# Tuning a minibinder against a bacterial thioredoxin-domain protein

The starting design is a 63-residue minibinder that rests two helices and their connecting loop against a bacterial thioredoxin domain-containing protein.

Target sequence: MLIQKNLKCLFILLGLLLTAGCAKKAPLAPGDLAPDFRLNTIDNKRFYLNEHAGKVVMLNFWAPWCSVCKTEMVHLEKIYTKYKNNGFVLAGINTEEQDVDGAKVIAQEYRLTYPVLTDSKTRTVKLYGVEVLPHTVLIDRKQKVRFIHSGFKESDIRIITEEIELLLKEEK

Starting design: QEPTEEELEEMLRNMLEILELFEKTGIGNAETIRRYRRRYPRYYRLYRRRFPDKDTSPFRAIQ

Modelled complex:
């Protein structure tokens, strides 16, 4: 009776431990609920991801030292300007720890008009599993991750634009 | 995976650009500027070690 009870607790405990130990968070994938976050803009305004439900959201992870990221920004500003009044939100997230000034100087030099955020504690970059910069995540109106782009090539602009338009056509 | 010569040069140019932008704009405090300068000497030393025959004069002014 005690041995059988201990064996059941061991299996449940072992099952929970194996599940907890084997339940390492899988990499973020299309179809997943976008991990929520709060960051500050370089203008000291709050940005909460969940407040943008009903809109299509692009997250763009970058760093001031990333030349490919800065090449991409020229295109992202055009995309933002084109879609911002049609339910599209773009947030550029500087991944450098405690680097508001780096984000400010680049946003000013590139004349960015979309929200520029700082991931000062590096929590959001880890939450999204970002390994390569630039990194782009497209989130639909239901707060689901739909498309993920790691790195950047000029040919990606057409693909990303088509993805944004697809998501904008979907119902809220 | 080691960066190529071109990748190292691009990283150094980007770090130089950022330091020049801080100076030009007045954005950034002394601590920010020191953080950026600390990154640059490491890449510069790596570049010199990997490509000892290359002209490094474009990058010397950052020290």
């Amino acid at each position: 009776m005690l041995i059988q009870k201990n064996l059941k607790c061991l299996f449940i405990l072992l099952g929970l431990l194996l599940t907890a130990g084997c339940a390492k968070k899988a990499p973020l994938a299309p179809g997943d609920l976008a991990p929520d976050f709060r960051l500050n803009t370089i203008d000291n305004k709050r940005f909460y991801l969940n407040e943008h439900a009903g809109k299509v959201v692009m997250l763009n992870f970058w760093a001031p030292w990333c030349s490919v990221c800065k090449t991409e920004m020229v295109h992202l500003e055009k995309i933002y300007t084109k879609y911002k009044n049609n339910g599209f939100v773009l947030a550029g997230i500087n991944t450098e720890e405690q680097d508001v000034d780096g984000a400010k100087v680049i946003a000013q030099e590139y004349r960015l008009t979309y929200p520029v955020l700082t991931d000062s504690k590096t929590r959001t970059v880890k939450l999204y599993g970002v390994e390569v910069l630039p990194h782009t995540v497209l989130i639909d109106r239901k707060q689901k991750v739909r498309f993920i782009h790691s790195g950047f090539k000029e040919s990606d602009i057409r693909i990303i634009t088509e993805e944004i338009e697809l998501l904008l056509k979907e119902e809220k | 995976q080691e960066p190529t010569e071109e990748e190292l040069e691009e990283m150094l140019r980007n770090m130089l650009e950022i330091l020049e932008l801080f100076e030009k704009t007045g954005i950034g405090n002394a601590e920010t500027i020191r953080r950026y300068r600390r990154r640059y000497p490491r890449y510069y030393r790596l570049y010199r070690r990997r490509f000892p025959d290359k002209d490094t004069s474009p990058f010397r002014a950052i020290q």

The binder's first helix runs from the target's Trp65, Ser67 and Lys70, past Pro64, to a helix bearing Asp101, Val105 and Glu109. Its second helix meets a target loop at Glu96, Gln98 and Asp99.

All structures and outcomes here come from computer predictions, not measurements. Each round mutates the binder and compares the result with the incumbent, the best design so far.

## Round 1: Ile27Val, Gly28Arg, Tyr36Arg

What's the verdict on valine in place of Ile27, and arginine in place of both Gly28 and Tyr36? Ile27 lies against the target's Asp101, Lys104 and Val105, and Gly28 grazes Asp101. Tyr36 touches Pro64 and hydrogen-bonds to Asp99.

Prediction: Unfavourable, with weaker binding. No reliable pose emerges. Losing the tyrosine ring may hurt, but the mutations can't be separated.

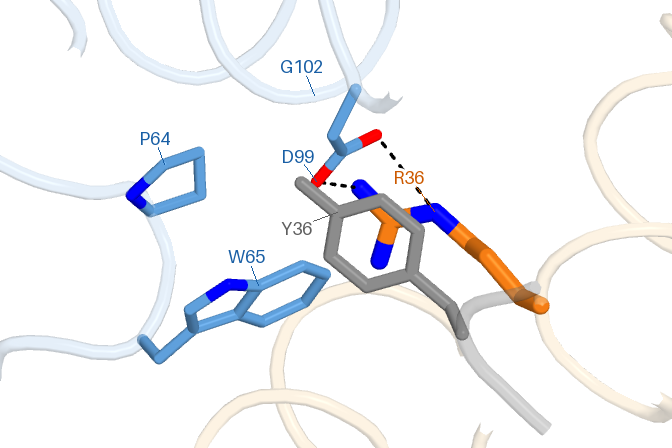
Arginine in place of Tyr36 near Pro64 and Asp99, with the old side chain gray, the new one orange and target residues blue. The close-ups each come from a single predicted structure, whose polar contacts are dashed; a bond that most other predictions lack is treated as absent in the text.

## Round 2: Ile18Arg, Ile27Thr

Is arginine in place of Ile18, with threonine in place of Ile27, deleterious? Ile18 nestles against the target's Pro64 and Ile106, while Ile27 reaches Val105 and its neighbours.

Prediction: Yes, deleterious to binding. The pose is uncertain, but both mutations put polar groups against greasy surface, a plausible cost.

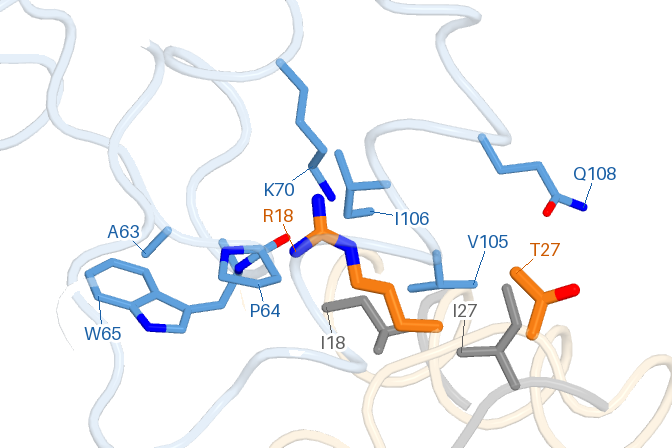
Arg18 and Thr27 overlaid on the earlier pose, near the target's Pro64, Val105 and Ile106.

## Round 3: Met15Ile, Phe22Met, Thr25Ser

Would isoleucine in place of Met15, methionine in place of Phe22 and serine in place of Thr25 be a step backward? Met15 touches the target's Trp65, Phe22 covers Asp101, Gly102 and Val105, and Thr25 skims Val105 and Gln108.

Prediction: No, more like standing still. Each swap keeps its chemical character, though without a dependable pose that is thin evidence of tolerance. The starting design stays.

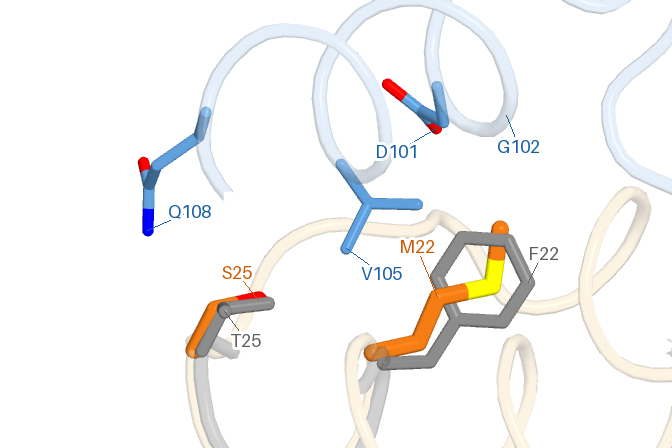
Met22 and Ser25 beside the target's Asp101, Gly102, Val105 and Gln108.

## Round 4: Asn14Asp

What's the verdict on aspartate in place of Asn14? The asparagine sits against the target's Trp65 and Ser67 and hydrogen-bonds to Lys70.

Prediction: Favourable: binding improves. Asp14 keeps the packing, forms a salt bridge with Lys70 and hydrogen-bonds to Ser67's side chain and backbone, while the binder's Glu10 loses its bond to that serine. A better fit to these polar groups probably explains the gain. This becomes the incumbent.

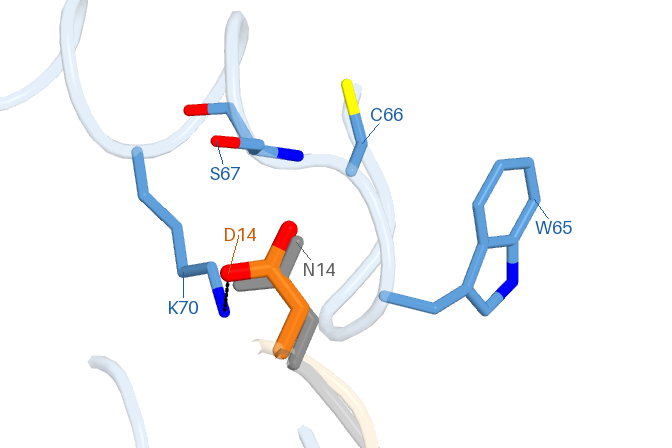
Aspartate in place of Asn14, with the target's Trp65, Ser67 and Lys70.

## Round 5: Lys24Tyr, Gly28His, Thr32Asn

Is it deleterious to put tyrosine in place of Lys24, histidine in place of Gly28 and asparagine in place of Thr32? Lys24 pairs with the target's Glu109, Gly28 brushes Asp101, and Thr32 hydrogen-bonds to that aspartate.

Prediction: Yes, binding is far weaker, with no trustworthy pose. The lost salt bridge or crowding around Asp101 could be responsible.

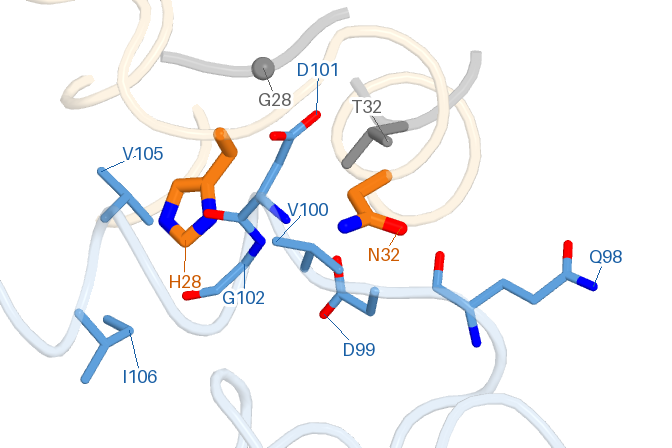
His28 and Asn32 overlaid on the earlier pose, around the target's Asp101.

## Round 6: Tyr36Asn

Would asparagine in place of Tyr36 be a step backward? The tyrosine touches the target's Pro64 and Asp99, hydrogen-bonding to the latter.

Prediction: Yes, binding worsens sharply. The pose is unresolved, but this lone mutation shows that Tyr36 matters. Asparagine can form hydrogen bonds, yet probably lacks the ring's reach and packing surface.

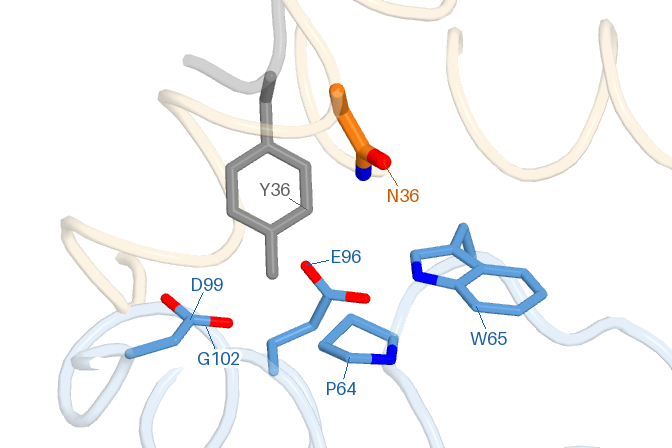
Asn36 overlaid on the earlier pose, near the target's Pro64 and Asp99.

## Round 7: Leu21Met, Phe22Ala

What's the verdict on methionine in place of Leu21 and alanine in place of Phe22? Leu21 leans on the target's Glu109, and Phe22 spans Asp101, Gly102 and Val105.

Prediction: Strongly unfavourable for binding, and no clear pose forms. Alanine would leave the surface over Gly102 bare, though Met21 may share the blame.

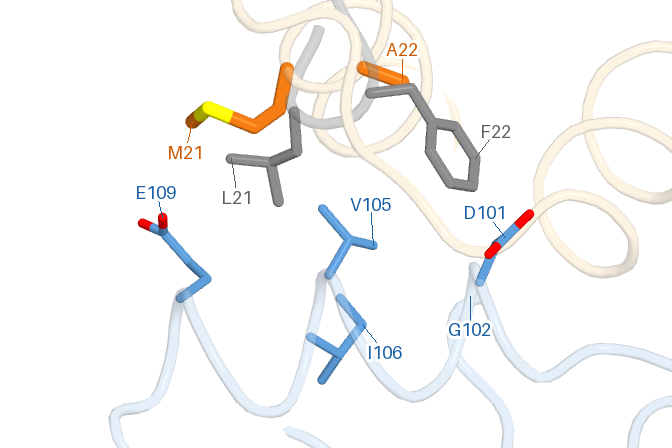
Met21 and Ala22 overlaid on the earlier pose, by the target's Gly102, Val105 and Glu109.

## Round 8: Glu6Gln, Ile18Val

Is glutamine in place of Glu6, with valine in place of Ile18, deleterious? Glu6 makes no lasting contact, while Ile18 here meets the target's Pro64, Val105 and Ile106.

Prediction: Yes, severely deleterious to binding. The placement is uncertain. Valine may underfill this hydrophobic patch, but the lost charge at position 6 could also count.

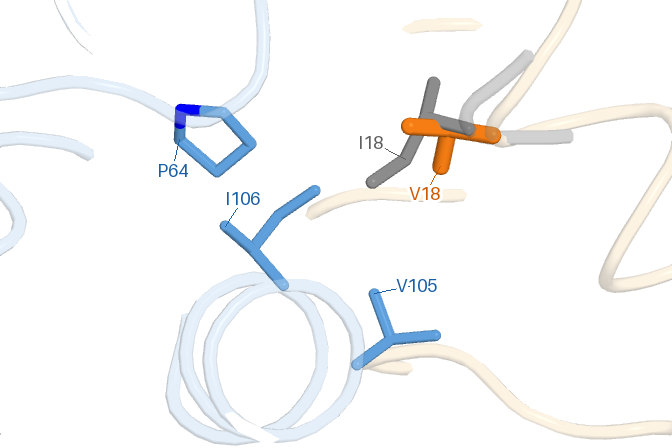
Val18 overlaid on the earlier pose, facing the target's Pro64, Val105 and Ile106.

## Round 9: Asp14Ile, Tyr36Val

Would isoleucine in place of Asp14 and valine in place of Tyr36 be a step backward? Asp14 bonds to the target's Ser67 and Lys70, and Tyr36 links Pro64 with Asp99.

Prediction: Yes, binding worsens. There is no firm pose to inspect, but neither new side chain can hydrogen-bond, which likely contributes.

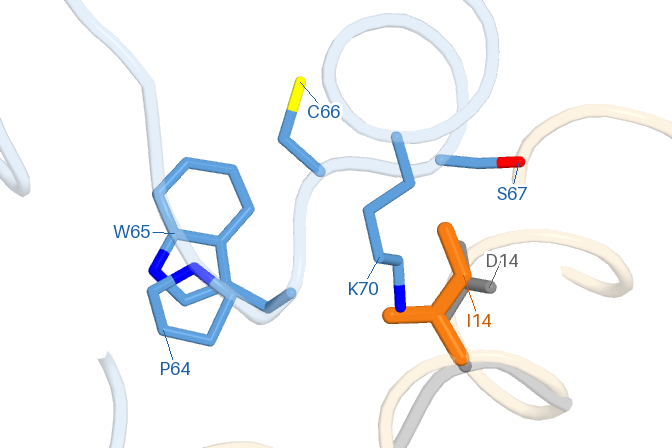
Ile14 overlaid on the earlier pose, beside the target's Trp65, Ser67 and Lys70.

## Round 10: Arg35Phe

What's the verdict on phenylalanine in place of Arg35? The arginine hydrogen-bonds to the backbone of the target's Gln98.

Prediction: Very unfavourable, with much weaker binding and no settled pose. Phenylalanine cannot make that bond, and a greasy ring probably suits this acidic loop poorly.

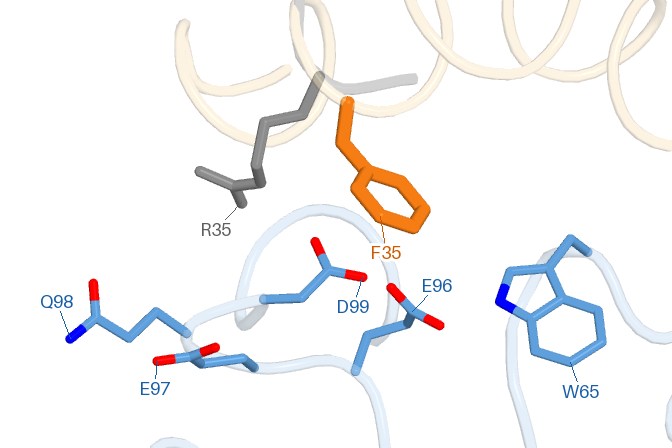
Phe35 overlaid on the earlier pose, near the target's Glu96, Glu97, Gln98 and Asp99.

## Round 11: Phe22Trp, Tyr36Asp

Is tryptophan in place of Phe22, with aspartate in place of Tyr36, deleterious? Phe22 rests on the target's Asp101, Gly102 and Val105, and Tyr36 on Pro64 and Asp99.

Prediction: Yes, binding suffers badly, and the pose is doubtful. Asp36 would bring negative charge toward the target's Asp99, so tryptophan's own effect is hard to judge.

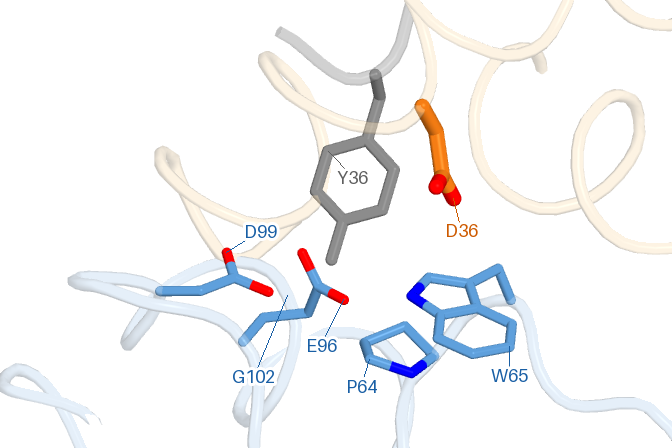
Asp36 overlaid on the earlier pose, near the target's Pro64, Glu96 and Asp99.

## Round 12: Ile27His, Tyr36Arg

Would histidine in place of Ile27 and arginine in place of Tyr36 be a step backward? Ile27 contacts the target's Asp101, Lys104 and Val105, and Tyr36 contacts Pro64 and Asp99.

Prediction: Yes, a long step back in binding, with no convincing pose. Arginine could in principle pair with Asp99, but that apparently doesn't offset the combined loss of packing.

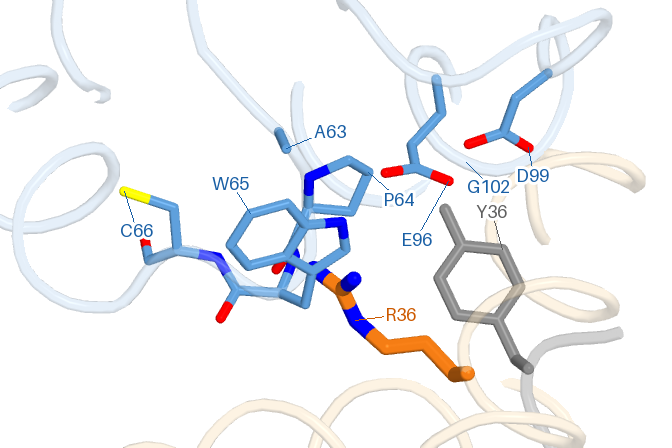
Arg36 overlaid on the earlier pose, near the target's Pro64, Glu96 and Asp99.

## Round 13: Asp14Gln, Asn29Lys

What's the verdict on glutamine in place of Asp14 and lysine in place of Asn29? Asp14 bonds to the target's Ser67 and Lys70, while Asn29's backbone hydrogen-bonds to Asp101.

Prediction: Favourable: binding improves, and both mutations carry forward. Gln14 still rests on Trp65 and Ser67, but its polar contacts shrink to a hydrogen bond with Lys70. Lys29 keeps the backbone bond. Elsewhere, Ile18 loses touch with the target's Ile106, Ile27 with Asp101 and Tyr36 with Pro64. The contacts don't explain the gain, though a more positive binder may suit this acidic surface.

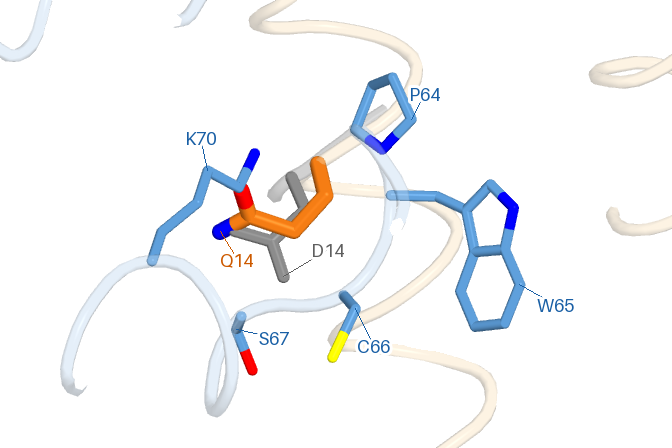
Glutamine in place of Asp14, with the target's Trp65, Ser67 and Lys70.

## Round 14: Ile18Leu, Tyr36Ala, Arg39Leu

Is it deleterious to put leucine in place of both Ile18 and Arg39, and alanine in place of Tyr36? Ile18 touches the target's Pro64, Tyr36 bonds to Asp99, and Arg39 forms a salt bridge with Glu96.

Prediction: Yes, highly deleterious to binding. No reliable pose appears, plausibly because the second helix gives up much of its grip on the acidic loop.

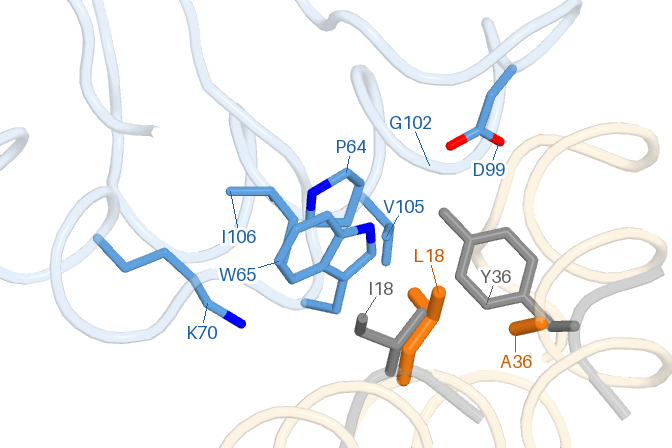
Leu18 and Ala36 overlaid on the earlier pose, near the target's Pro64, Asp99 and Ile106.

## Round 15: Ile18Thr, Tyr36Leu

Would threonine in place of Ile18 and leucine in place of Tyr36 be a step backward? The old residues contact the target's Pro64 and Asp99, respectively.

Prediction: Yes, binding worsens greatly, and the pose is unclear. Threonine offers less hydrophobic surface and leucine lacks tyrosine's hydroxyl; either could matter.

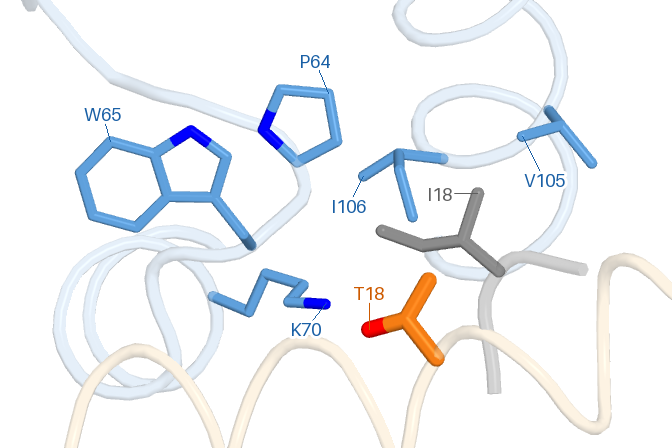
Thr18 overlaid on the earlier pose, by the target's Pro64, Trp65 and Ile106.

## Round 16: Glu10Asp, Met15Leu, Glu17Arg

What's the verdict on aspartate in place of Glu10, leucine in place of Met15 and arginine in place of Glu17? Glu10 touches the target's Ser67 and Met15 its Trp65. Glu17, originally paired with Lys70, now hardly reaches it.

Prediction: Strongly favourable, with much better binding. Asp10 hydrogen-bonds to Ser67, Arg17 forms a salt bridge with Glu109, and Tyr36 regains Pro64. Leu15 makes no consistent contact. The new polar pairings are the likely cause, though no mutation can be credited alone. All three join the incumbent.

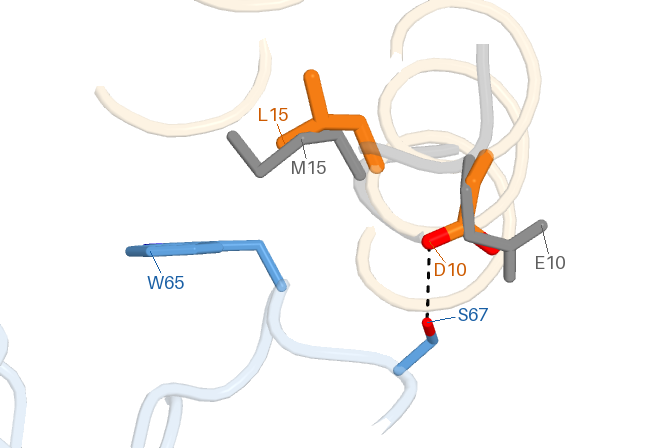
Asp10 and Leu15 with the target's Trp65 and Ser67.

## Round 17: Ile18Val, Thr32Ser

Is valine in place of Ile18, with serine in place of Thr32, deleterious? Ile18 now meets the target's Pro64 and Trp65, and Thr32 touches and hydrogen-bonds to Asp101.

Prediction: Yes, binding weakens. Ser32 preserves threonine's contacts, but Val18 keeps only Pro64, making it the likelier culprit. New packing of Leu15 on the target's Trp65, Ile27 on Lys104 and Tyr36 on Gly102 doesn't compensate.

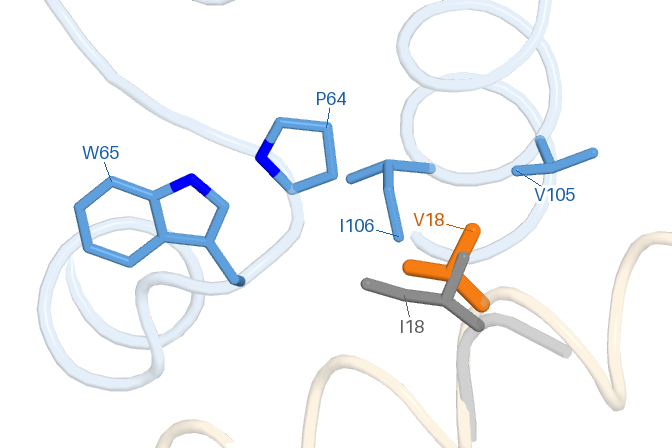
Valine in place of Ile18, with the target's Pro64, Trp65, Val105 and Ile106.

## Round 18: Ile18Val

Would valine in place of Ile18 be a step backward on its own? The isoleucine lies against the target's Pro64 and Trp65.

Prediction: Yes, binding worsens. Val18 again misses Trp65, which Leu15 picks up, and Arg35 loses its bond to the target's Gln98. Valine alone is enough to hurt, suggesting that isoleucine's extra carbon helps fill this site.

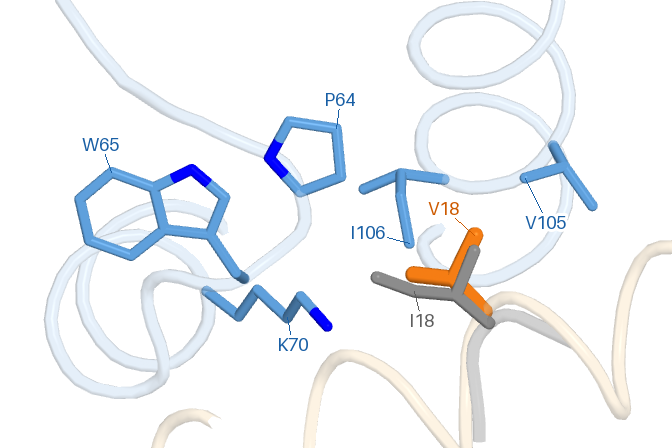
Valine in place of Ile18, near the target's Pro64, Trp65, Lys70 and Ile106.

## What this target wants

The best design comes from round 16 and carries Asp10, Gln14, Leu15, Arg17 and Lys29. Its interface is modelled with confidence, and it is predicted to bind far better than the starting design.

Final design: QEPTEEELEDMLRQLLRILELFEKTGIGKAETIRRYRRRYPRYYRLYRRRFPDKDTSPFRAIQ

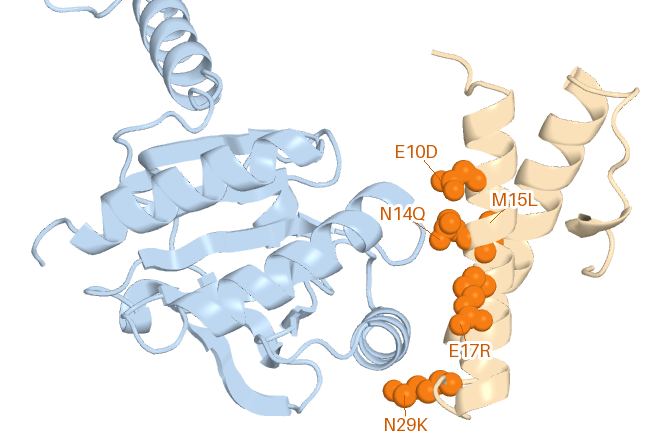
The final complex, with the target pale blue, the binder pale orange and the side chains changed from the start as orange spheres.

The predictions favour a hydrophobic centre. The binder's Ile18 covers the target's Pro64 and Trp65, with Met11 also on Trp65, while Leu21, Phe22 and Ile27 gather around Val105. Tyr36 supplies both a ring for Pro64 and a hydrogen bond for Asp99.

Around that centre, they favour polar partners. Asp10 serves the target's Ser67, and position 14 does well with a side chain that bonds to Lys70, charged or not. Arg17 and Arg39 pair with Glu109 and Glu96, and Arg35 holds the backbone of Gln98. Thr32 and the backbone of Lys29 hold Asp101.

Single mutations argue most clearly against valine at binder position 18, asparagine at 36 and phenylalanine at 35. Every variant that replaces Ile18 or Tyr36 is predicted to bind worse, although most carry other changes too. More tentatively, the predictions discourage cutting Phe22 down to alanine or making Ile27 polar.